Side-chain replacements in a nanobody against an Rrf2 family regulator

The nanobody covers a patch formed by two helices and their connecting loop on the target, an Rrf2 family transcriptional regulator from Verrucomicrobiota. All structures here are predictions, and every binding outcome is computed from them rather than measured.

Target sequence: MRISQKLDYASRAMVHLARKHDGQSVVRADDIAESEAIPSSFLAQILHELKRTGLVTSRRGKTGGWKLASAPAETTLLSVVEALEPESLGQHFDTSGDSGAAVSKTWEEVRQISREILEKHTLESMATSAEPMFYI

Starting nanobody: QVQLVESGGGLVQAGGSLRLSCAASRSDVDIDAFGWYRQAPGKQRELVADIARSGRTYYADSVKGRFTIARDNAKNTAYLQMNSLKPEDTAVYYCNALVEEDDPELLWGQGTQVTVSS

The predicted pose of the binder on its target:
């Protein structure tokens, strides 16, 4: 599994929205970009992809912004990965050759374990862990 | 229907300057952010600079101090001033912009070639 910059930025943006989530309020894209150190044009691209997939909604105008479409506890990191880059969960290989089926079964097992890990991490759990850390 | 039109690319000697423009075809639409990206042959497209509606800017480390992004909201146009150009800056430069309409749209320009000769 390879985590792209887009997935990393999208995950930061989604956790940020989860921290601010009250069911009503929106967060401006500029505030997300500044707080999470995400380039503004790239964040705009990410937010629109997330909206297209139903993970966020937006409100237009001077008081507009972005919010999660569902409760933080109901949204997983797997949902973010599947919405933006499902191919990062691993490549499928054909089963050609004498060993192809057995090897392919092992790759599918790795893919499934990766999905299980991502499914365990909700935006709510990650938002709780987003308190300032003293290092890294 | 909104389109982005890039201009200002070309051939320049190392150490020279170019100014790229990215104009939205309509000035009556609301644009959140403009970004400039580049893609050299055999490489992935990379973000070079962007500018938020607020005026906050981002620059890739490879261009900090040499490139300056600006926007003119009245014209819905972004500019990329490129100074002290190096052969490594040779690429196709793409502009993108997010249009905030009832049906939001992420737009890309068709690209403009920048070639820096040594």
């Amino acid at each position: 599994m390879r985590i792209s910059q887009k997935l990393d930025y999208a995950s930061r943006a989604m956790v940020h929205l989860a921290r601010k989530h009250d069911g009503q309020s929106v967060v401006r894209a500029d505030d997300i970009a500044e707080s999470e150190a995400i380039p503004s044009s790239f964040l705009a691209q990410i937010l629109h992809e997330l909206k297209r997939t139903g993970l966020v909604t937006s409100r237009r105008g001077k008081t507009g912004g972005w919010k999660l479409a569902s409760a933080p506890a109901e949204t997983t990191l797997l949902s973010v990965v599947e919405a933006l880059e499902p191919e990062s969960l691993g490549q499928h290989f054909d089963t050609s050759g004498d060993s192809g089926a057995a090897v392919s079964k092992t790759w599918e097992e790795v893919r499934q374990i990766s999905r299980e890990i991502l499914e365990k991490h909700t935006l709510e759990s990650m938002a709780t862990s987003a308190e300032p850390m003293f290092y890294i | 229907q909104v389109q982005l039109v890039e201009s200002g690319g070309g051939l320049v000697q190392a150490g020279g300057s170019l100014r790229l423009s990215c104009a939205a075809s309509r000035s009556d639409v609301d644009i959140d952010a403009f970004g400039w990206y580049r893609q050299a042959p055999g490489k992935q497209r990379e973000l070079v600079a962007d500018i938020a509606r607020s005026g906050r800017t981002y620059y890739a480390d490879s261009v900090k101090g040499r490139f300056t992004i600006a926007r003119d909201n009245a014209k819905n146009t972004a500019y990329l001033q490129m100074n002290s150009l190096k052969p490594e800056d040779t690429a196709v430069y793409y502009c993108n912009a997010l249009v905030e309409e009832d049906d939001p749209e992420l737009l890309w320009g068709q690209g403009t070639q920048v070639t820096v000769s040594s």

Numbering runs sequentially along each chain, not by an antibody scheme. At the start, binder Y37 and D50 hydrogen-bond to target S41, binder L47 and Y58 rest against target P39, and binder R56 pairs with target D30. Each variant is made from, and compared with, the best design so far, called the baseline.

Variant 1. A33V+L106I alters a CDR1 alanine lying against target S40 and S41 and a CDR3 leucine touching target Q45. The predicted binding verdict is favorable, and both replacements enter the baseline. V33 keeps the same neighbors, while I106 spreads across target A44, Q45 and H48. Target S41 gains a hydrogen bond with binder N96 and loses one with binder D50. Broader coverage of the helix may help, although neither replacement is tested alone.

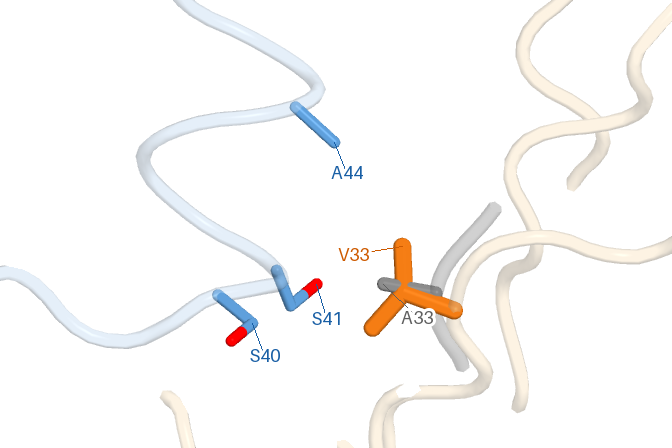
A33V beside target S40, S41 and A44, with the old side chain gray, the new one orange and target residues blue. Here and below, any dashes link polar atoms that lie close in one sampled model; the text counts only contacts that most of the models share.

Variant 2. G35L+Y58R+E105D changes a CDR1 glycine grazing target S41, the CDR2 tyrosine on target P39 and a CDR3 glutamate just reaching target H48. When these are introduced, predicted binding declines sharply. The nanobody can no longer be placed reliably, so its new contacts are unknown. Leucine may crowd target S41, but the other replacements could also contribute.

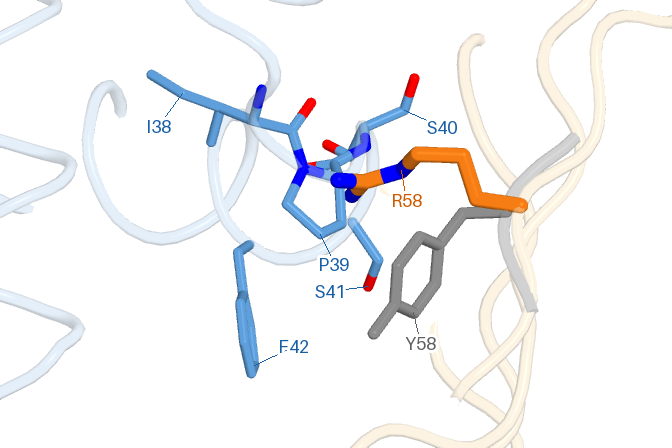
Y58R, overlaid on the baseline pose, near target I38 through F42.

Variant 3. Y58V+E100Y replaces the tyrosine on target P39 and a CDR3 glutamate that brushes target R60. Incorporating the pair is expected to reduce affinity. V58 still touches target P39, and Y100 settles against target R28, G61, G64 and G65, with hydrogen bonds to target W66 and the backbone of A29 and G61. Binder D30 pairs with target R28, binder D32 approaches the like-charged target D30, and binder N96 loses its bond to target S41. These contacts, mostly gains, do not explain the decline.

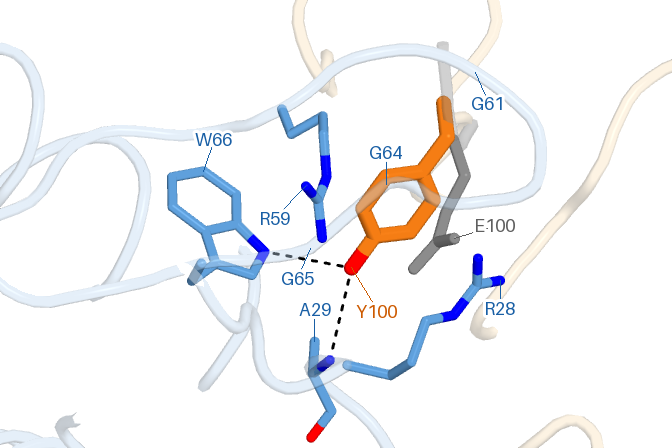
E100Y among target R28, A29, G61 and W66, with the earlier binder overlaid on the new pose.

Variant 4. G35L+D102S+D103E alters the glycine beside target S41 and two CDR3 aspartates, which form salt bridges with target R60 and K51, respectively. The computed verdict is a large loss, and no dependable complex emerges. Serine cannot retain a salt bridge, but the G35L shared with variant 2 also suggests that position 35 has little room.

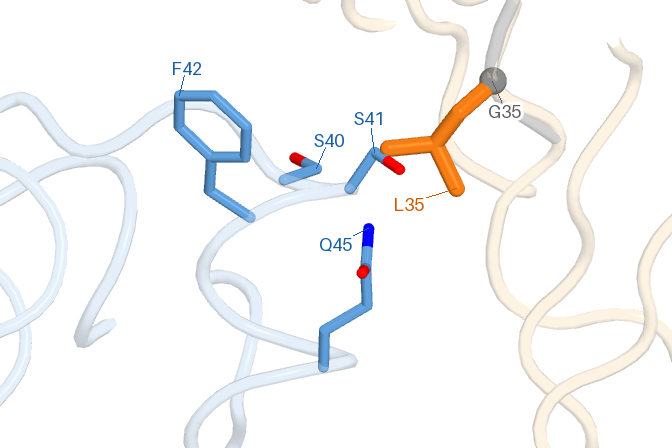
G35L, overlaid on the baseline pose, near target S40, S41, F42 and Q45.

Variant 5. G35N+D50L changes the same glycine and the CDR2 aspartate that hydrogen-bonds to the backbone of target S40 and S41. The pair is predicted to make a much looser binder, whose placement is unresolved. Those serines begin a helix, where exposed backbone NH groups typically welcome a carboxylate. Leucine cannot accept their hydrogen bonds, and asparagine may add crowding.

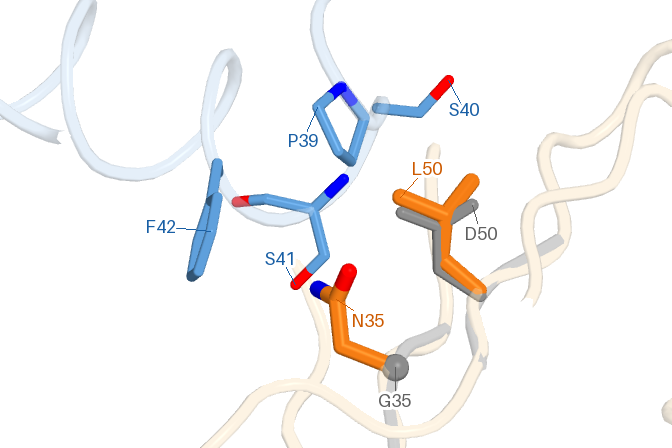
G35N+D50L, overlaid on the baseline pose, near target P39 through F42.

Variant 6. L98N+E100L replaces two CDR3 residues, a leucine resting on target A44 and the glutamate at the edge of target R60. For this pair, the modelled verdict is favorable, and both are carried forward. N98 remains against target A44, while L100 finds no consistent partner. The contacts leave the improvement unexplained.

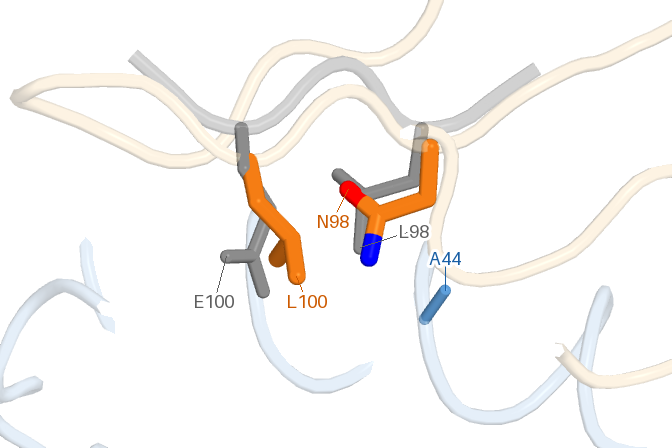
L98N+E100L with target A44.

Variant 7. In D30N+V33G+P104S, the binder's CDR1 aspartate has no regular partner, the valine touches target S40 and S41, and the CDR3 proline leans on target W66 while its backbone bonds to target H48. With these introduced, predicted binding improves, and all three join the baseline. S104 keeps the backbone bond and adds a hydrogen bond to target W66. N30 remains unengaged, G33 only grazes target S40, and binder D32 moves against target D30. A polar partner may suit the tryptophan's ring NH, though the serine's contribution is not isolated.

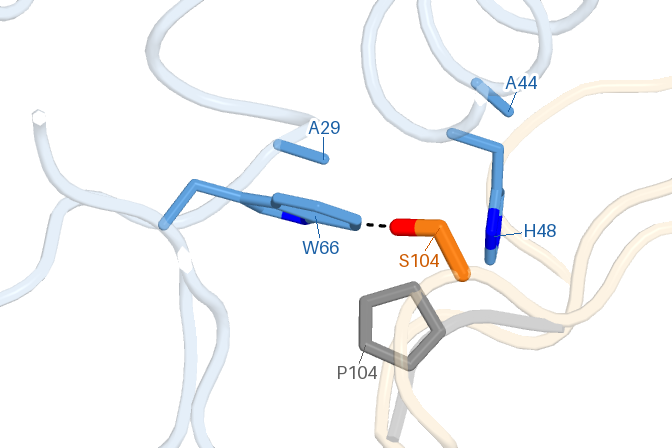
P104S near target A29, A44, H48 and W66, with the earlier binder overlaid on the new pose.

Variant 8. F34G+R56T+L100F alters a CDR1 phenylalanine marginally touching target S41, a CDR2 arginine, and the leucine that now rests on target D30. In this baseline, the arginine pairs with target E34 and bonds to the backbone of target A33 and I38. Incorporating the set lowers predicted affinity. T56 hydrogen-bonds only to target E34, G34 stays peripheral, and F100 meets target G61 as binder E101 loses its contacts there. Threonine's shorter reach and lack of charge may matter, as may removing a phenylalanine that probably supports the nanobody core.

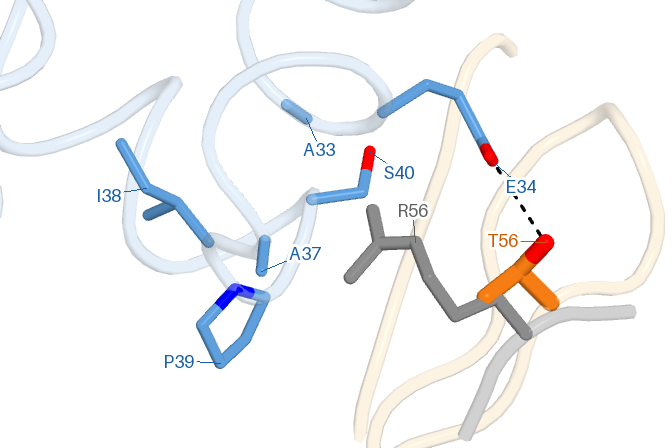
R56T beside target A33, E34 and I38.

Variant 9. R56K+L100D changes the arginine spanning target A33, E34 and I38 and the leucine on target D30. The computed result is a loss. K56 scarcely reaches target E34, D100 forms a salt bridge with target R28, and binder S54 and E101 lose their bonds to target E34 and G61, respectively. Together with variant 8, this suggests that arginine's several hydrogen-bond donors matter beyond its charge, although position 100 changes both times.

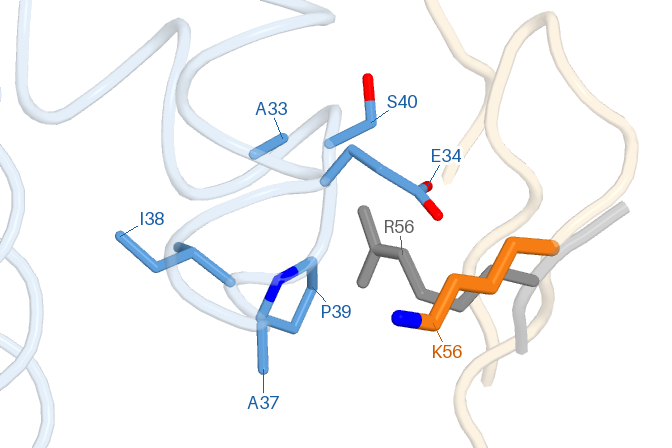
R56K beside target A33, E34 and I38.

Variant 10. D32E+D50Q+Y58W replaces the CDR1 aspartate next to target D30, the aspartate bonded to target S40 and S41, and the tyrosine on target P39. The set likely makes a far looser binder, according to the prediction, and yields no trustworthy arrangement. Glutamine is longer and uncharged, so it may fit the start of the helix poorly. The bulk of tryptophan could also interfere.

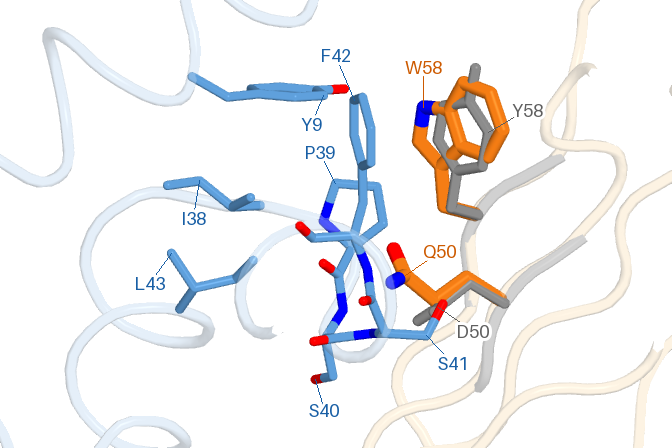
D50Q+Y58W, overlaid on the baseline pose, near target Y9 and I38 through L43.

Variant 11. D50L+I106V alters the aspartate at target S40 and S41 and the isoleucine across target A44, Q45 and H48. Here the predicted verdict is strongly unfavorable, and the binding position is uncertain. Valine removes just one carbon, whereas leucine removes a charged hydrogen-bond acceptor. In light of variants 5 and 10, D50L is the likelier cause.

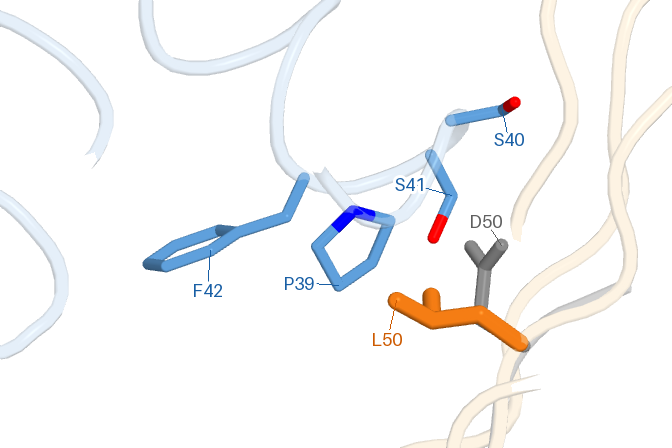
D50L, overlaid on the baseline pose, near target P39 through F42.

Variant 12. Y58P+L100A+S104N changes the tyrosine on target P39, the leucine on target D30 and the serine bonded to target H48 and W66. When these are introduced, modelled binding holds about steady, and the baseline is retained. P58 still touches target P39, A100 has no lasting contact, and N104 preserves both hydrogen bonds. Unless opposing effects cancel, neither the aromatic ring at 58 nor the leucine at 100 appears essential.

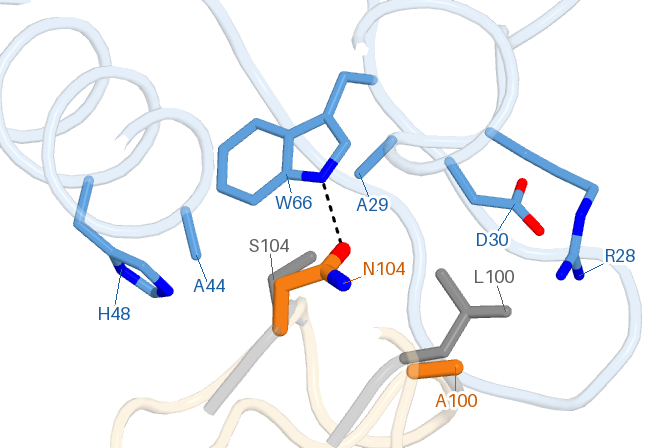
L100A+S104N near target D30, A44, H48 and W66.

Variant 13. D32Y+L100E+S104V replaces two binder residues touching target D30 and the serine bonded to target H48 and W66. Incorporating them is expected to reduce affinity greatly. Y32 lies against target R28 and D30 and bonds to the former, while E100 only skims that region. V104 touches target A44 and W66 but makes neither hydrogen bond, and binder E101 leaves target G61 and K62. The lost bonds are a plausible cause, perhaps compounded by placing glutamate near target D30.

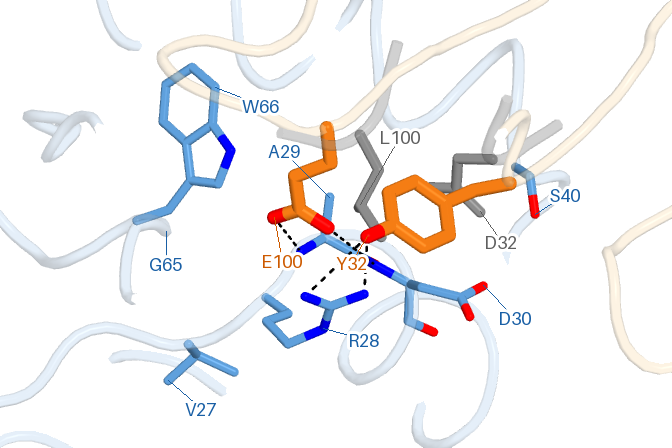
D32Y+L100E near target R28, A29 and D30.

Variant 14. D102W+D103P+S104K changes three consecutive CDR3 residues. Both aspartates pair with target R60, the second also engages target H48, K51 and S58, and the serine bonds to target H48 and W66. The computed verdict is a loss. W102 hardly meets target R60, P103 makes only a backbone hydrogen bond to it, and K104 has no stable partner. Removing two acids and adding a lysine probably spoils the charge match with this basic patch.

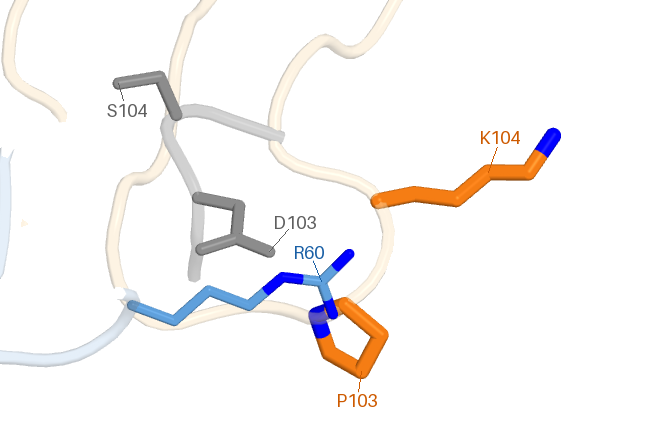
D103P+S104K near target R60, with the earlier binder overlaid on the new pose.

Variant 15. G35T+N96P alters the glycine beside target S41 and an asparagine at the base of CDR3 that lightly touches target S41 and Q45. The pair is predicted to make a much looser binder, without a well-defined complex. Threonine may crowd the site, as proposed for leucine and asparagine at 35, while proline could distort the strand leading into CDR3.

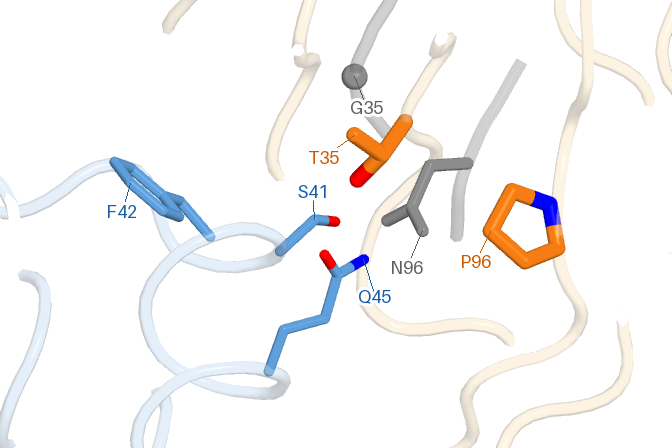
G35T+N96P near target S41, F42 and Q45.

The best design overall is variant 7, which carries D30N+A33G+L98N+E100L+P104S+L106I relative to the start. Its predicted binding is far better than that of the starting nanobody, and its interface is modelled with confidence.

Final nanobody: QVQLVESGGGLVQAGGSLRLSCAASRSDVNIDGFGWYRQAPGKQRELVADIARSGRTYYADSVKGRFTIARDNAKNTAYLQMNSLKPEDTAVYYCNANVLEDDSEILWGQGTQVTVSS

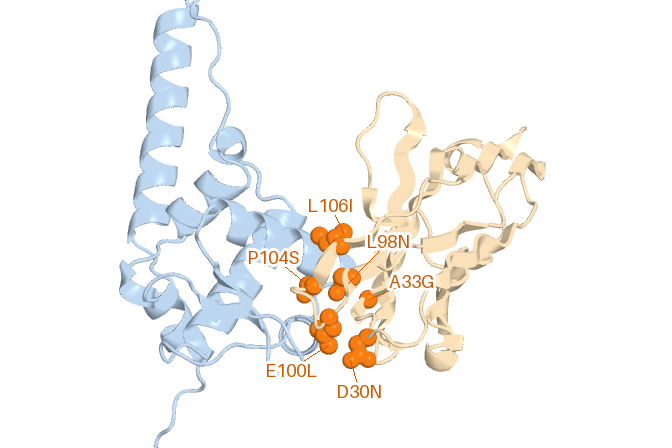
The final complex, with the target pale blue, the binder pale orange and side chains that differ from the start as orange spheres.

Because every variant combines replacements, the preferences at single positions are inferences. Around target S40 and S41, the predictions favor aspartate at binder position 50 and glycine at 35, alongside the unvaried framework Y37. They favor arginine at 56, which reaches both target E34 and nearby backbone. In CDR3, they favor aspartates at 102 and 103 facing target K51 and R60, a small hydrogen-bonding residue such as serine or asparagine at 104 beside target W66, and isoleucine at 106 along the target helix.

Binder positions 58 and 100 are less clearly defined. Tyrosine or proline appears acceptable at 58, and leucine or alanine at 100, whereas aromatic or acidic residues at 100 accompany weaker predicted binding. The clearest changes to avoid are adding a side chain at 35 and replacing the aspartate at 50, since every variant that does either shows a large predicted loss.